Mutating a nanobody against a bacterial metal-binding protein

The starting design was a nanobody that set all three of its binding loops, CDR1 to CDR3, against a metal-binding protein from a Rhodobacterales bacterium.

Target sequence: MNRRKFIFSTILTSFFFGFKTHSKELIPIHVYKDPNCGCCKKWINILNKKGFKATSEDMYSSELVQFKIKNKIPVNMVSCHTARVHEYIIEGHVPPEDIISLIDKKINAVGLAVPEMPYGSPGMGPEEKREAYDVFLVKKDGTTKVFNSYDAKG

Starting nanobody sequence: QVQLQESGGGLVQAGGSLRLSCAASGTDLGSKNMGWYRQAPGKQREWVAGINMLGLTAYADFVKGRFTISRDNAKNTVFLQMNSLKPEDTAVYYCNRLPAGPTSSSEPWGKGTQVTVSS

Modelled complex:
Amino acid sequence: MNRRKFIFSTILTSFFFGFKTHSKELIPIHVYKDPNCGCCKKWINILNKKGFKATSEDMYSSELVQFKIKNKIPVNMVSCHTARVHEYIIEGHVPPEDIISLIDKKINAVGLAVPEMPYGSPGMGPEEKREAYDVFLVKKDGTTKVFNSYDAKG
Amino acid sequence: QVQLQESGGGLVQAGGSLRLSCAASGTDLGSKNMGWYRQAPGKQREWVAGINMLGLTAYADFVKGRFTISRDNAKNTVFLQMNSLKPEDTAVYYCNRLPAGPTSSSEPWGKGTQVTVSS
């Protein structure tokens, strides 16, 4: 005769601290680009991996030039694409971290620019082999100052 | 290695015209914001004109519509058409990237091209 013994399991009361997990909301950003801009598409993909929700629309070159002028982008700050995030304008291959820093600091400016397409800037080839470049704050008076700097690598 | 080569300078009478060329090797000028600069003896180098990678142009105030910057991407060349030349335009003319900031790469300066305007 096999007797089945019930083992009485004591209820372990555990104190659960309420952990609030905060998922950062994705930052909406809208990108204006030439339809054939491959480096623009690579920059968009980087943004989407870095806490942004990127959308884009194509512009013809003359329309894109007029859009940049309307948005107070200095001639020497021009790059291949322009983006709008919150009330800011982002010109070119600006690192996502610098965009986030601008937003978090609530700086009163037009926005940020990386002129041209520096090799190794986000979307412009491997960061490990980058050329030196600066990120500029574009001020509302049309002047600029250095916001951040990236030394050459490689 | 990037090399910039200016040409098209010379001696010209006041009111005359010259066309300067800036040819590049080792870089694609079509992807750059480019400018013309000049340096007269005993003076600092000064900006004259700029053309960005989208073809928008800008000029120093002293140009007053006399100069036109342009680009031919197929030839990897930037031009400065200079009309109504004055003795004050006498300088060595250089091309380079438009100024960005202290850390940004600039190209090595070329030898420049001498423009001499006689009265």
């Amino acid at each position: 005769m096999n007797r089945r013994k019930f083992i009485f399991s004591t209820i372990l009361t555990s104190f659960f601290f309420g952990f609030k997990t905060h998922s950062k909301e994705l930052i909406p950003i809208h990108v204006y680009k030439d339809p054939n801009c491959g480096c623009c598409k690579k920059w968009i993909n980087i943004l989407n991996k870095k806490g942004f929700k990127a959308t884009s629309e194509d512009m013809y070159s003359s329309e894109l030039v007029q859009f940049k002028i309307k948005n107070k982008i200095p001639v020497n700050m021009v790059s291949c694409h322009t983006a709008r995030v919150h009330e800011y304008i982002i010109e070119g291959h600006v690192p996502p971290e610098d965009i986030i820093s601008l937003i978090d600091k609530k700086i009163n400016a037009v926005g940020l620019a990386v002129p041209e397409m520096p090799y190794g800037s986000p979307g412009m080839g491997p960061e490990e082999k980058r050329e030196a470049y600066d990120v500029f704050l574009v001020k509302k008076d049309g002047t600029t100052k250095v916001f951040n700097s990236y030394d050459a690598k490689g | 290695q990037v090399q910039l080569q200016e040409s098209g300078g010379g001696l010209v009478q006041a009111g005359g015209s010259l066309r300067l060329s800036c040819a590049a090797s080792g870089t694609d000028l079509g992807s750059k914001n480019m400018g013309w600069y000049r340096q007269a003896p005993g003076k600092q180098r000064e900006w004259v004109a700029g053309i960005n990678m989208l073809g928008l142009t800008a000029y120093a105030d002293f140009v007053k519509g006399r100069f036109t910057i342009s680009r031919d991407n197929a030839k990897n060349t930037v031009f400065l058409q200079m009309n109504s030349l004055k003795p004050e335009d006498t300088a060595v003319y250089y091309c380079n990237r438009l100024p960005a900031g202290p850390t940004s790469s600039s190209e090595p300066w070329g030898k420049g091209t001498q423009v001499t305007v006689s009265s």

Residues are numbered sequentially along each chain, not by an antibody scheme. All structures and outcomes here were computed, and none was measured in a laboratory.

In CDR1, Lys32 and Asn33 met the target's Glu116, and Asn33 also hydrogen-bonded to the backbone of target Val78. CDR2 covered a largely hydrophobic surface that included the target's Val65, Ile69, Val75, Val78, Cys80 and Met117. In CDR3, Arg97 formed salt bridges with target Glu116 and Glu131, while Pro99 and Thr103 hydrogen-bonded to target Asn76 and Asp134, respectively.

The first candidate changed serine 105 to valine in CDR3 and was neither a better nor a poorer predicted binder. The serine had only grazed the target's Glu131 and Ala132, and the valine made no lasting contact, so its hydrophobic side chain apparently had nothing to cover. The starting design was retained.

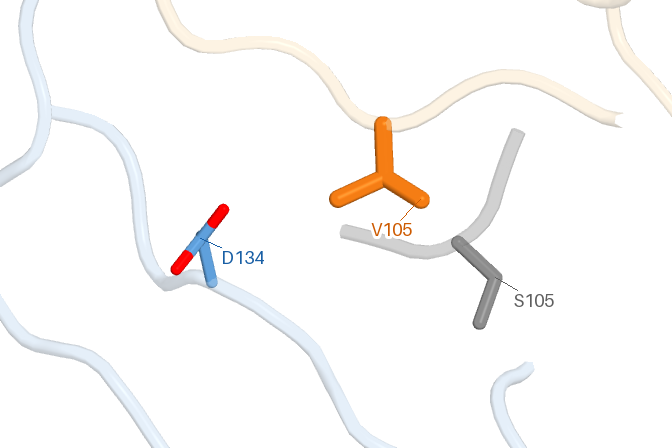
Serine 105 to valine near target Asp134, with the old binder laid onto the new pose; in the close-ups the old side chain is gray, the new one orange and target residues blue. Only one of the repeated predictions is pictured each time, with dashes for its possible hydrogen bonds; some don't hold up in repeat predictions, and the text doesn't count them.

Mutating asparagine 33 to aspartate in CDR1 gave a far poorer predicted binder. The asparagine had hydrogen-bonded to the backbone of target Val78 and lain against Glu116, whereas the mutant could not be placed with confidence. Aspartate has nearly the same shape, but it lacks the amide's hydrogen-bond donor and would probably be repelled by the neighboring glutamate.

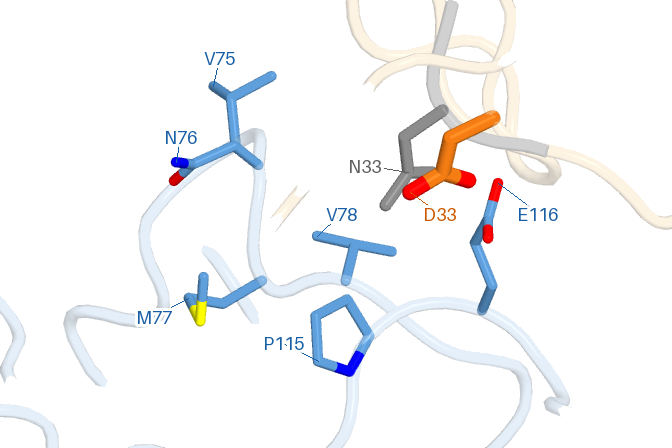
Asparagine 33 to aspartate, with target residues Val75 to Val78, Pro115 and Glu116.

With alanine 100 changed to threonine in CDR3, the nanobody became a better predicted binder. Alanine had touched the target's Phe136, while the larger, branched threonine rested on Pro115 and Glu116, perhaps filling that space more closely. Elsewhere, the binder's Lys32 gained a salt bridge to target Glu131, although Asn33 lost its bond to target Val78. This became the best design so far.

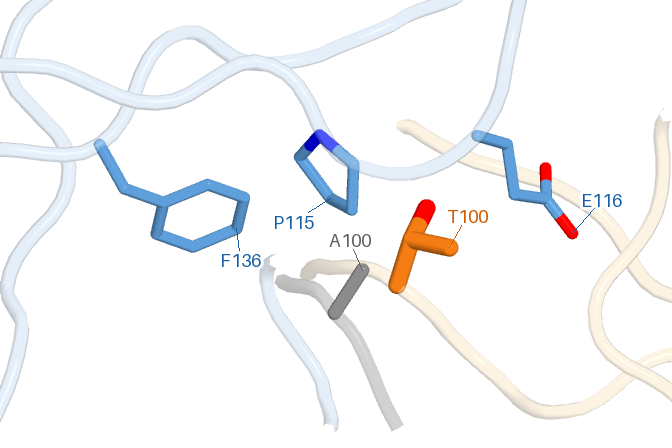
Alanine 100 to threonine, with target Pro115, Glu116 and Phe136.

Serine 104 to aspartate, also in CDR3, made a far poorer predicted binder than the Thr100 design. The serine had lightly brushed the target's Ala132 and Asp134, and the mutant had no reliable pose. Repulsion from Asp134 is a plausible cause, since charges can act where there is little direct contact.

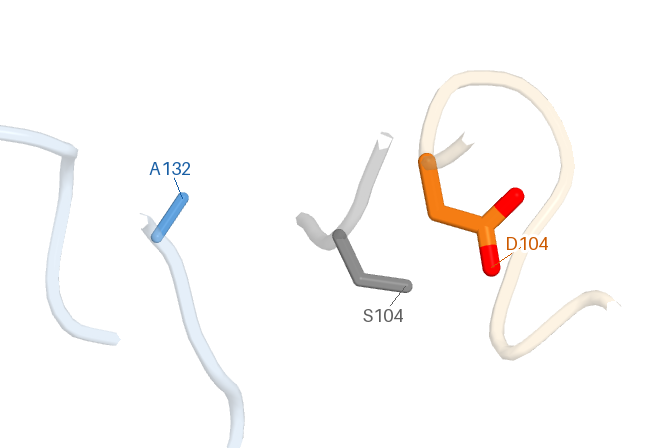
Serine 104 to aspartate near target Ala132, with the variant laid onto the earlier design's pose.

The next candidate, methionine 53 to isoleucine in CDR2, was a better predicted binder and was carried forward. Both side chains lay against the target's Ser79, Cys80, Glu116 and Met117. Isoleucine is hydrophobic like methionine but less flexible, so it may have filled the site at a smaller cost in lost motion. The binder's Ser31 also gained a backbone hydrogen bond with target Met117, while Asn52 lost a bond to the backbone of target Val75.

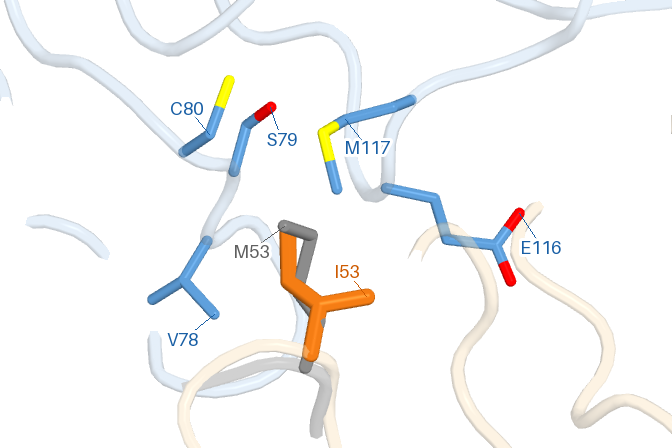
Methionine 53 to isoleucine, with target Val78, Ser79, Cys80, Glu116 and Met117.

Combining lysine 32 to tryptophan, asparagine 52 to tyrosine and isoleucine 53 to asparagine produced a far poorer predicted binder. Trp32 gave up the salt bridge to target Glu131 and scarcely reached Glu116. Tyr52 stayed on target Val78, and the polar Asn53 kept Ser79 and Met117 but lost Cys80 and Glu116. Losing either the charge or the hydrophobic packing could have mattered, but the mutations were not tested separately.

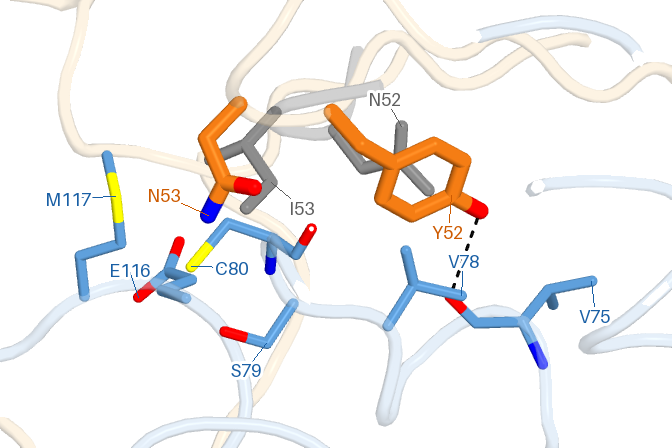
Isoleucine 53 to asparagine and asparagine 52 to tyrosine, with target Val75, Val78 to Cys80, Glu116 and Met117.

Combining lysine 32 to arginine, asparagine 52 to alanine and leucine 56 to methionine produced a better predicted binder than the Ile53 design. Arg32 kept the positive charge but paired with target Glu116 in place of Glu131, and the small Ala52 still touched Val78. Where Leu56 had reached only the target's Val65, the longer Met56 extended over Ile69, Val75 and Val78 as well. The binder's Asn33 also recovered its bond to Val78. No single mutation could be credited, and all three entered the best design so far.

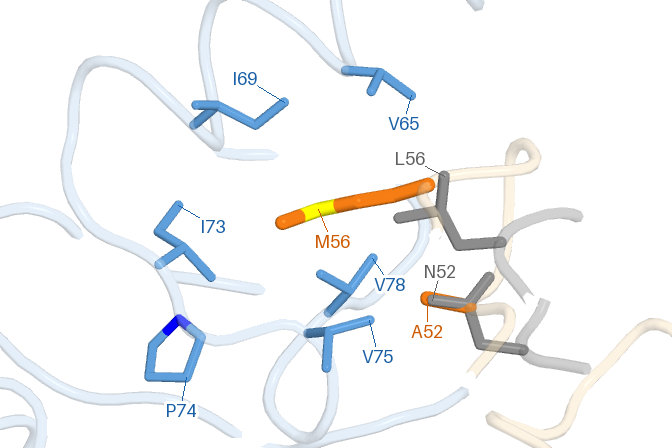
Leucine 56 to methionine and asparagine 52 to alanine, with target Val65, Ile69, Ile73, Pro74, Val75 and Val78.

A poorer predicted binder came from changing isoleucine 53 to lysine. In this background the isoleucine touched the target's Val78, Ser79, Cys80 and Met117, of which lysine kept only Met117. Its charged tip was probably ill suited to this mostly nonpolar site, and Ile53 stayed.

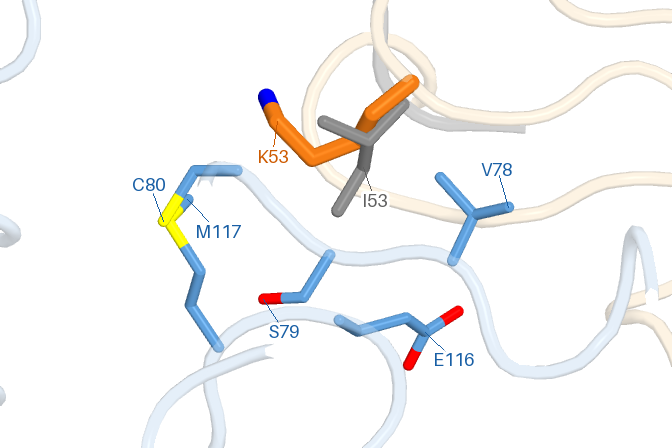
Isoleucine 53 to lysine, with target Val78 to Cys80, Glu116 and Met117.

Glycine 30 to serine in CDR1 left predicted binding essentially unchanged. Neither residue was in sustained contact with the target, so the added hydroxyl seemingly found no partner there. The mutation was not kept.

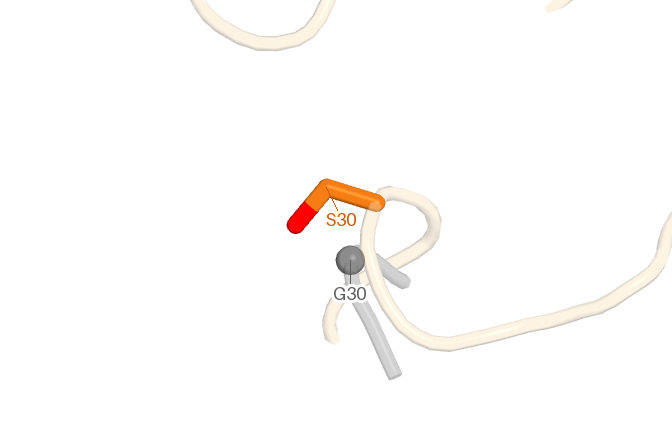
Glycine 30 to serine, with no target residue near enough to be drawn.

When serine 31 was changed to phenylalanine, the candidate was about as good a predicted binder as the best design so far. Serine had skimmed the target's Glu116 and Met117, and the aromatic ring settled against Met117. This added packing brought no evident benefit, and Ser31 remained.

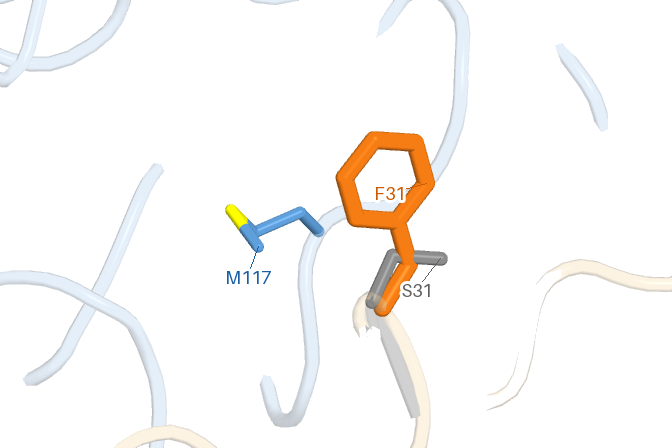
Serine 31 to phenylalanine, with target Met117.

Serine 105 to aspartate yielded a better predicted binder, which became the best design so far. Neither side chain held a contact with the target, so direct interactions do not explain the result. Nearby, however, the binder's Pro102 came to rest on target Asp134, and Thr103 gained hydrogen bonds to Asp134 and Ser149, while some packing elsewhere was lost. The aspartate may have favored a useful CDR3 conformation in a way that valine had not.

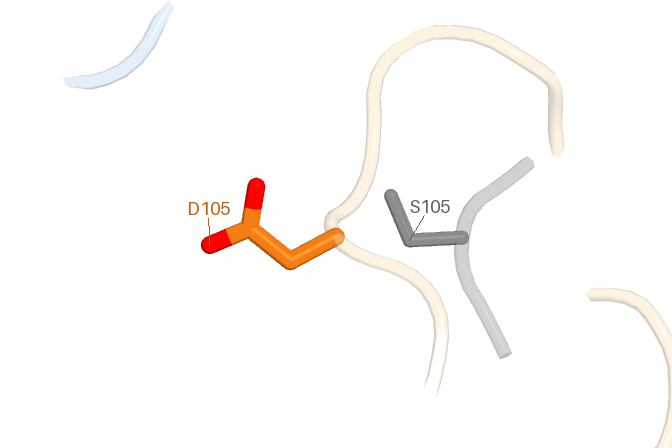
Serine 105 to aspartate, with the old binder laid onto the new pose and no target residue near enough to be drawn.

A candidate carrying alanine 52 to tryptophan, isoleucine 53 to tryptophan and methionine 56 to aspartate was a far poorer predicted binder than the Asp105 design. The original residues had together covered the target's Val65, Ile69, Val78 to Cys80 and Met117, and the mutant found no dependable pose. Two bulky rings may have crowded this surface, and a carboxylate would be costly to bury on it, but their effects could not be separated.

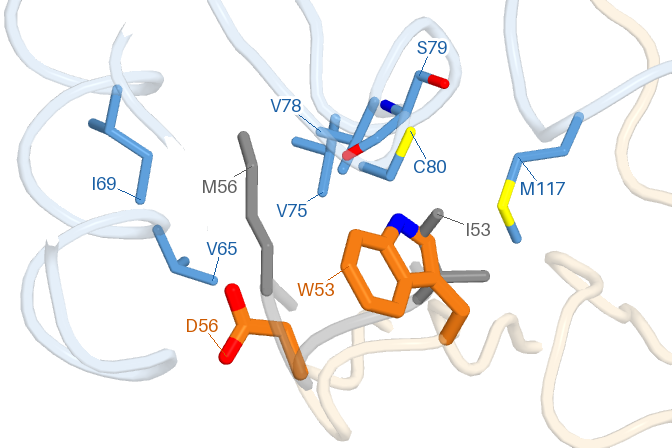
Methionine 56 to aspartate and isoleucine 53 to tryptophan, with target Val65, Ile69, Val75, Val78 to Cys80 and Met117.

On its own, alanine 52 to arginine gave a far poorer predicted binder. Alanine had sat on target Val78, whereas arginine lay against Val75 and Asn76. The binder's Asn33 lost its hydrogen bonds to the backbone of target Asn76 and Val78, and Met56 lost target Ile69. The long, charged side chain probably displaced its neighbors, and new contacts from the binder's Ser31 and Arg32 did not compensate.

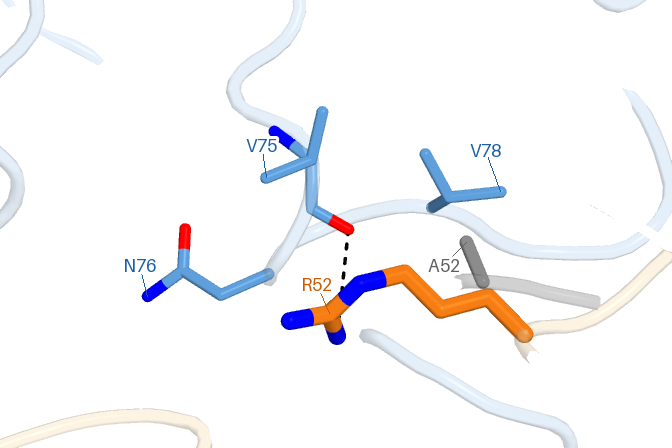
Alanine 52 to arginine, with target Val75, Asn76 and Val78.

Shortening isoleucine 53 to valine resulted in a poorer predicted binder. Valine kept the target's Val78, Ser79 and Met117 but no longer reached Cys80. Although the binder's Leu54 picked up that contact, CDR3 lost some of its contacts with target Asp134 and Val146. Branching and hydrophobicity were apparently not enough without isoleucine's extra carbon.

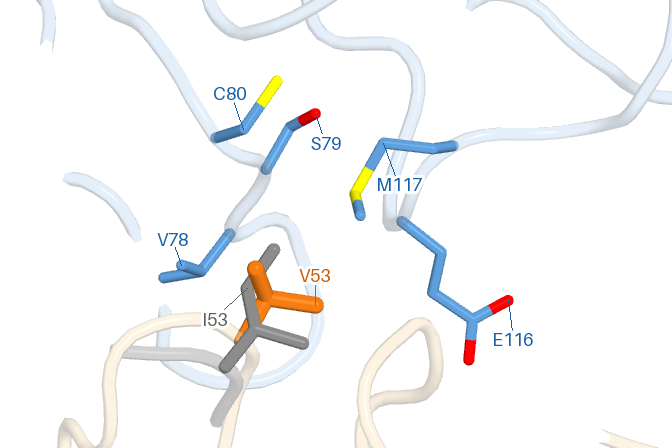
Isoleucine 53 to valine, with target Val78 to Cys80, Glu116 and Met117.

Together, alanine 52 to glycine, isoleucine 53 to threonine and threonine 100 to methionine made a far poorer predicted binder. Gly52 had only glancing contact with target Val75 and Val78, and Thr53 traded isoleucine's packing for a hydrogen bond to the backbone of Ser79. Met100 spread from target Pro115 onto Met77, Glu116 and Phe136. The weaker CDR2 packing may have outweighed those additions, though no mutation could be blamed individually.

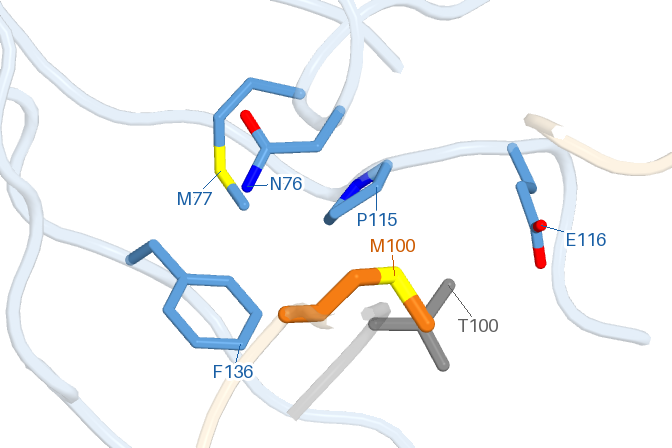
Threonine 100 to methionine, with target Asn76, Met77, Pro115, Glu116 and Phe136.

The best design overall was therefore the Asp105 candidate, which also carried Arg32, Ala52, Ile53, Met56 and Thr100. It was a far better predicted binder than the starting design, and its interface was modelled with confidence.

Final nanobody sequence: QVQLQESGGGLVQAGGSLRLSCAASGTDLGSRNMGWYRQAPGKQREWVAGIAILGMTAYADFVKGRFTISRDNAKNTVFLQMNSLKPEDTAVYYCNRLPTGPTSDSEPWGKGTQVTVSS

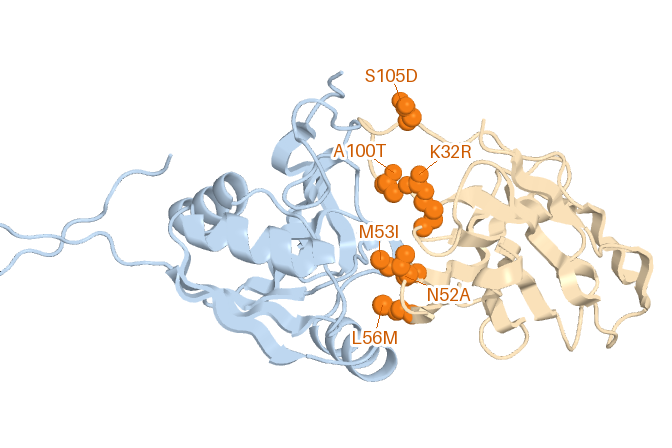
The final complex, with the target in pale blue, the binder in pale orange and the side chains that differ from the start as orange spheres.

Against this target, the predictions favored hydrophobic side chains of fitting size in CDR2: isoleucine at 53 against the target's Val78 to Cys80 and Met117 and, as part of a combined change, a small alanine at 52 and methionine at 56 over Val65, Ile69 and Val78. The target's Glu116 was best met by the binder's positive Arg32 and Arg97, with a neutral Asn33 bonding to the nearby target backbone. In CDR3 they favored threonine at 100 on target Pro115 and aspartate at 105 outside the contact surface, with Pro99 bonded to target Asn76 and Thr103 to Asp134 and Ser149. They disfavored aspartate at binder positions 33 and 104, both near target acids, as well as arginine at 52 and a charged or shortened side chain at 53.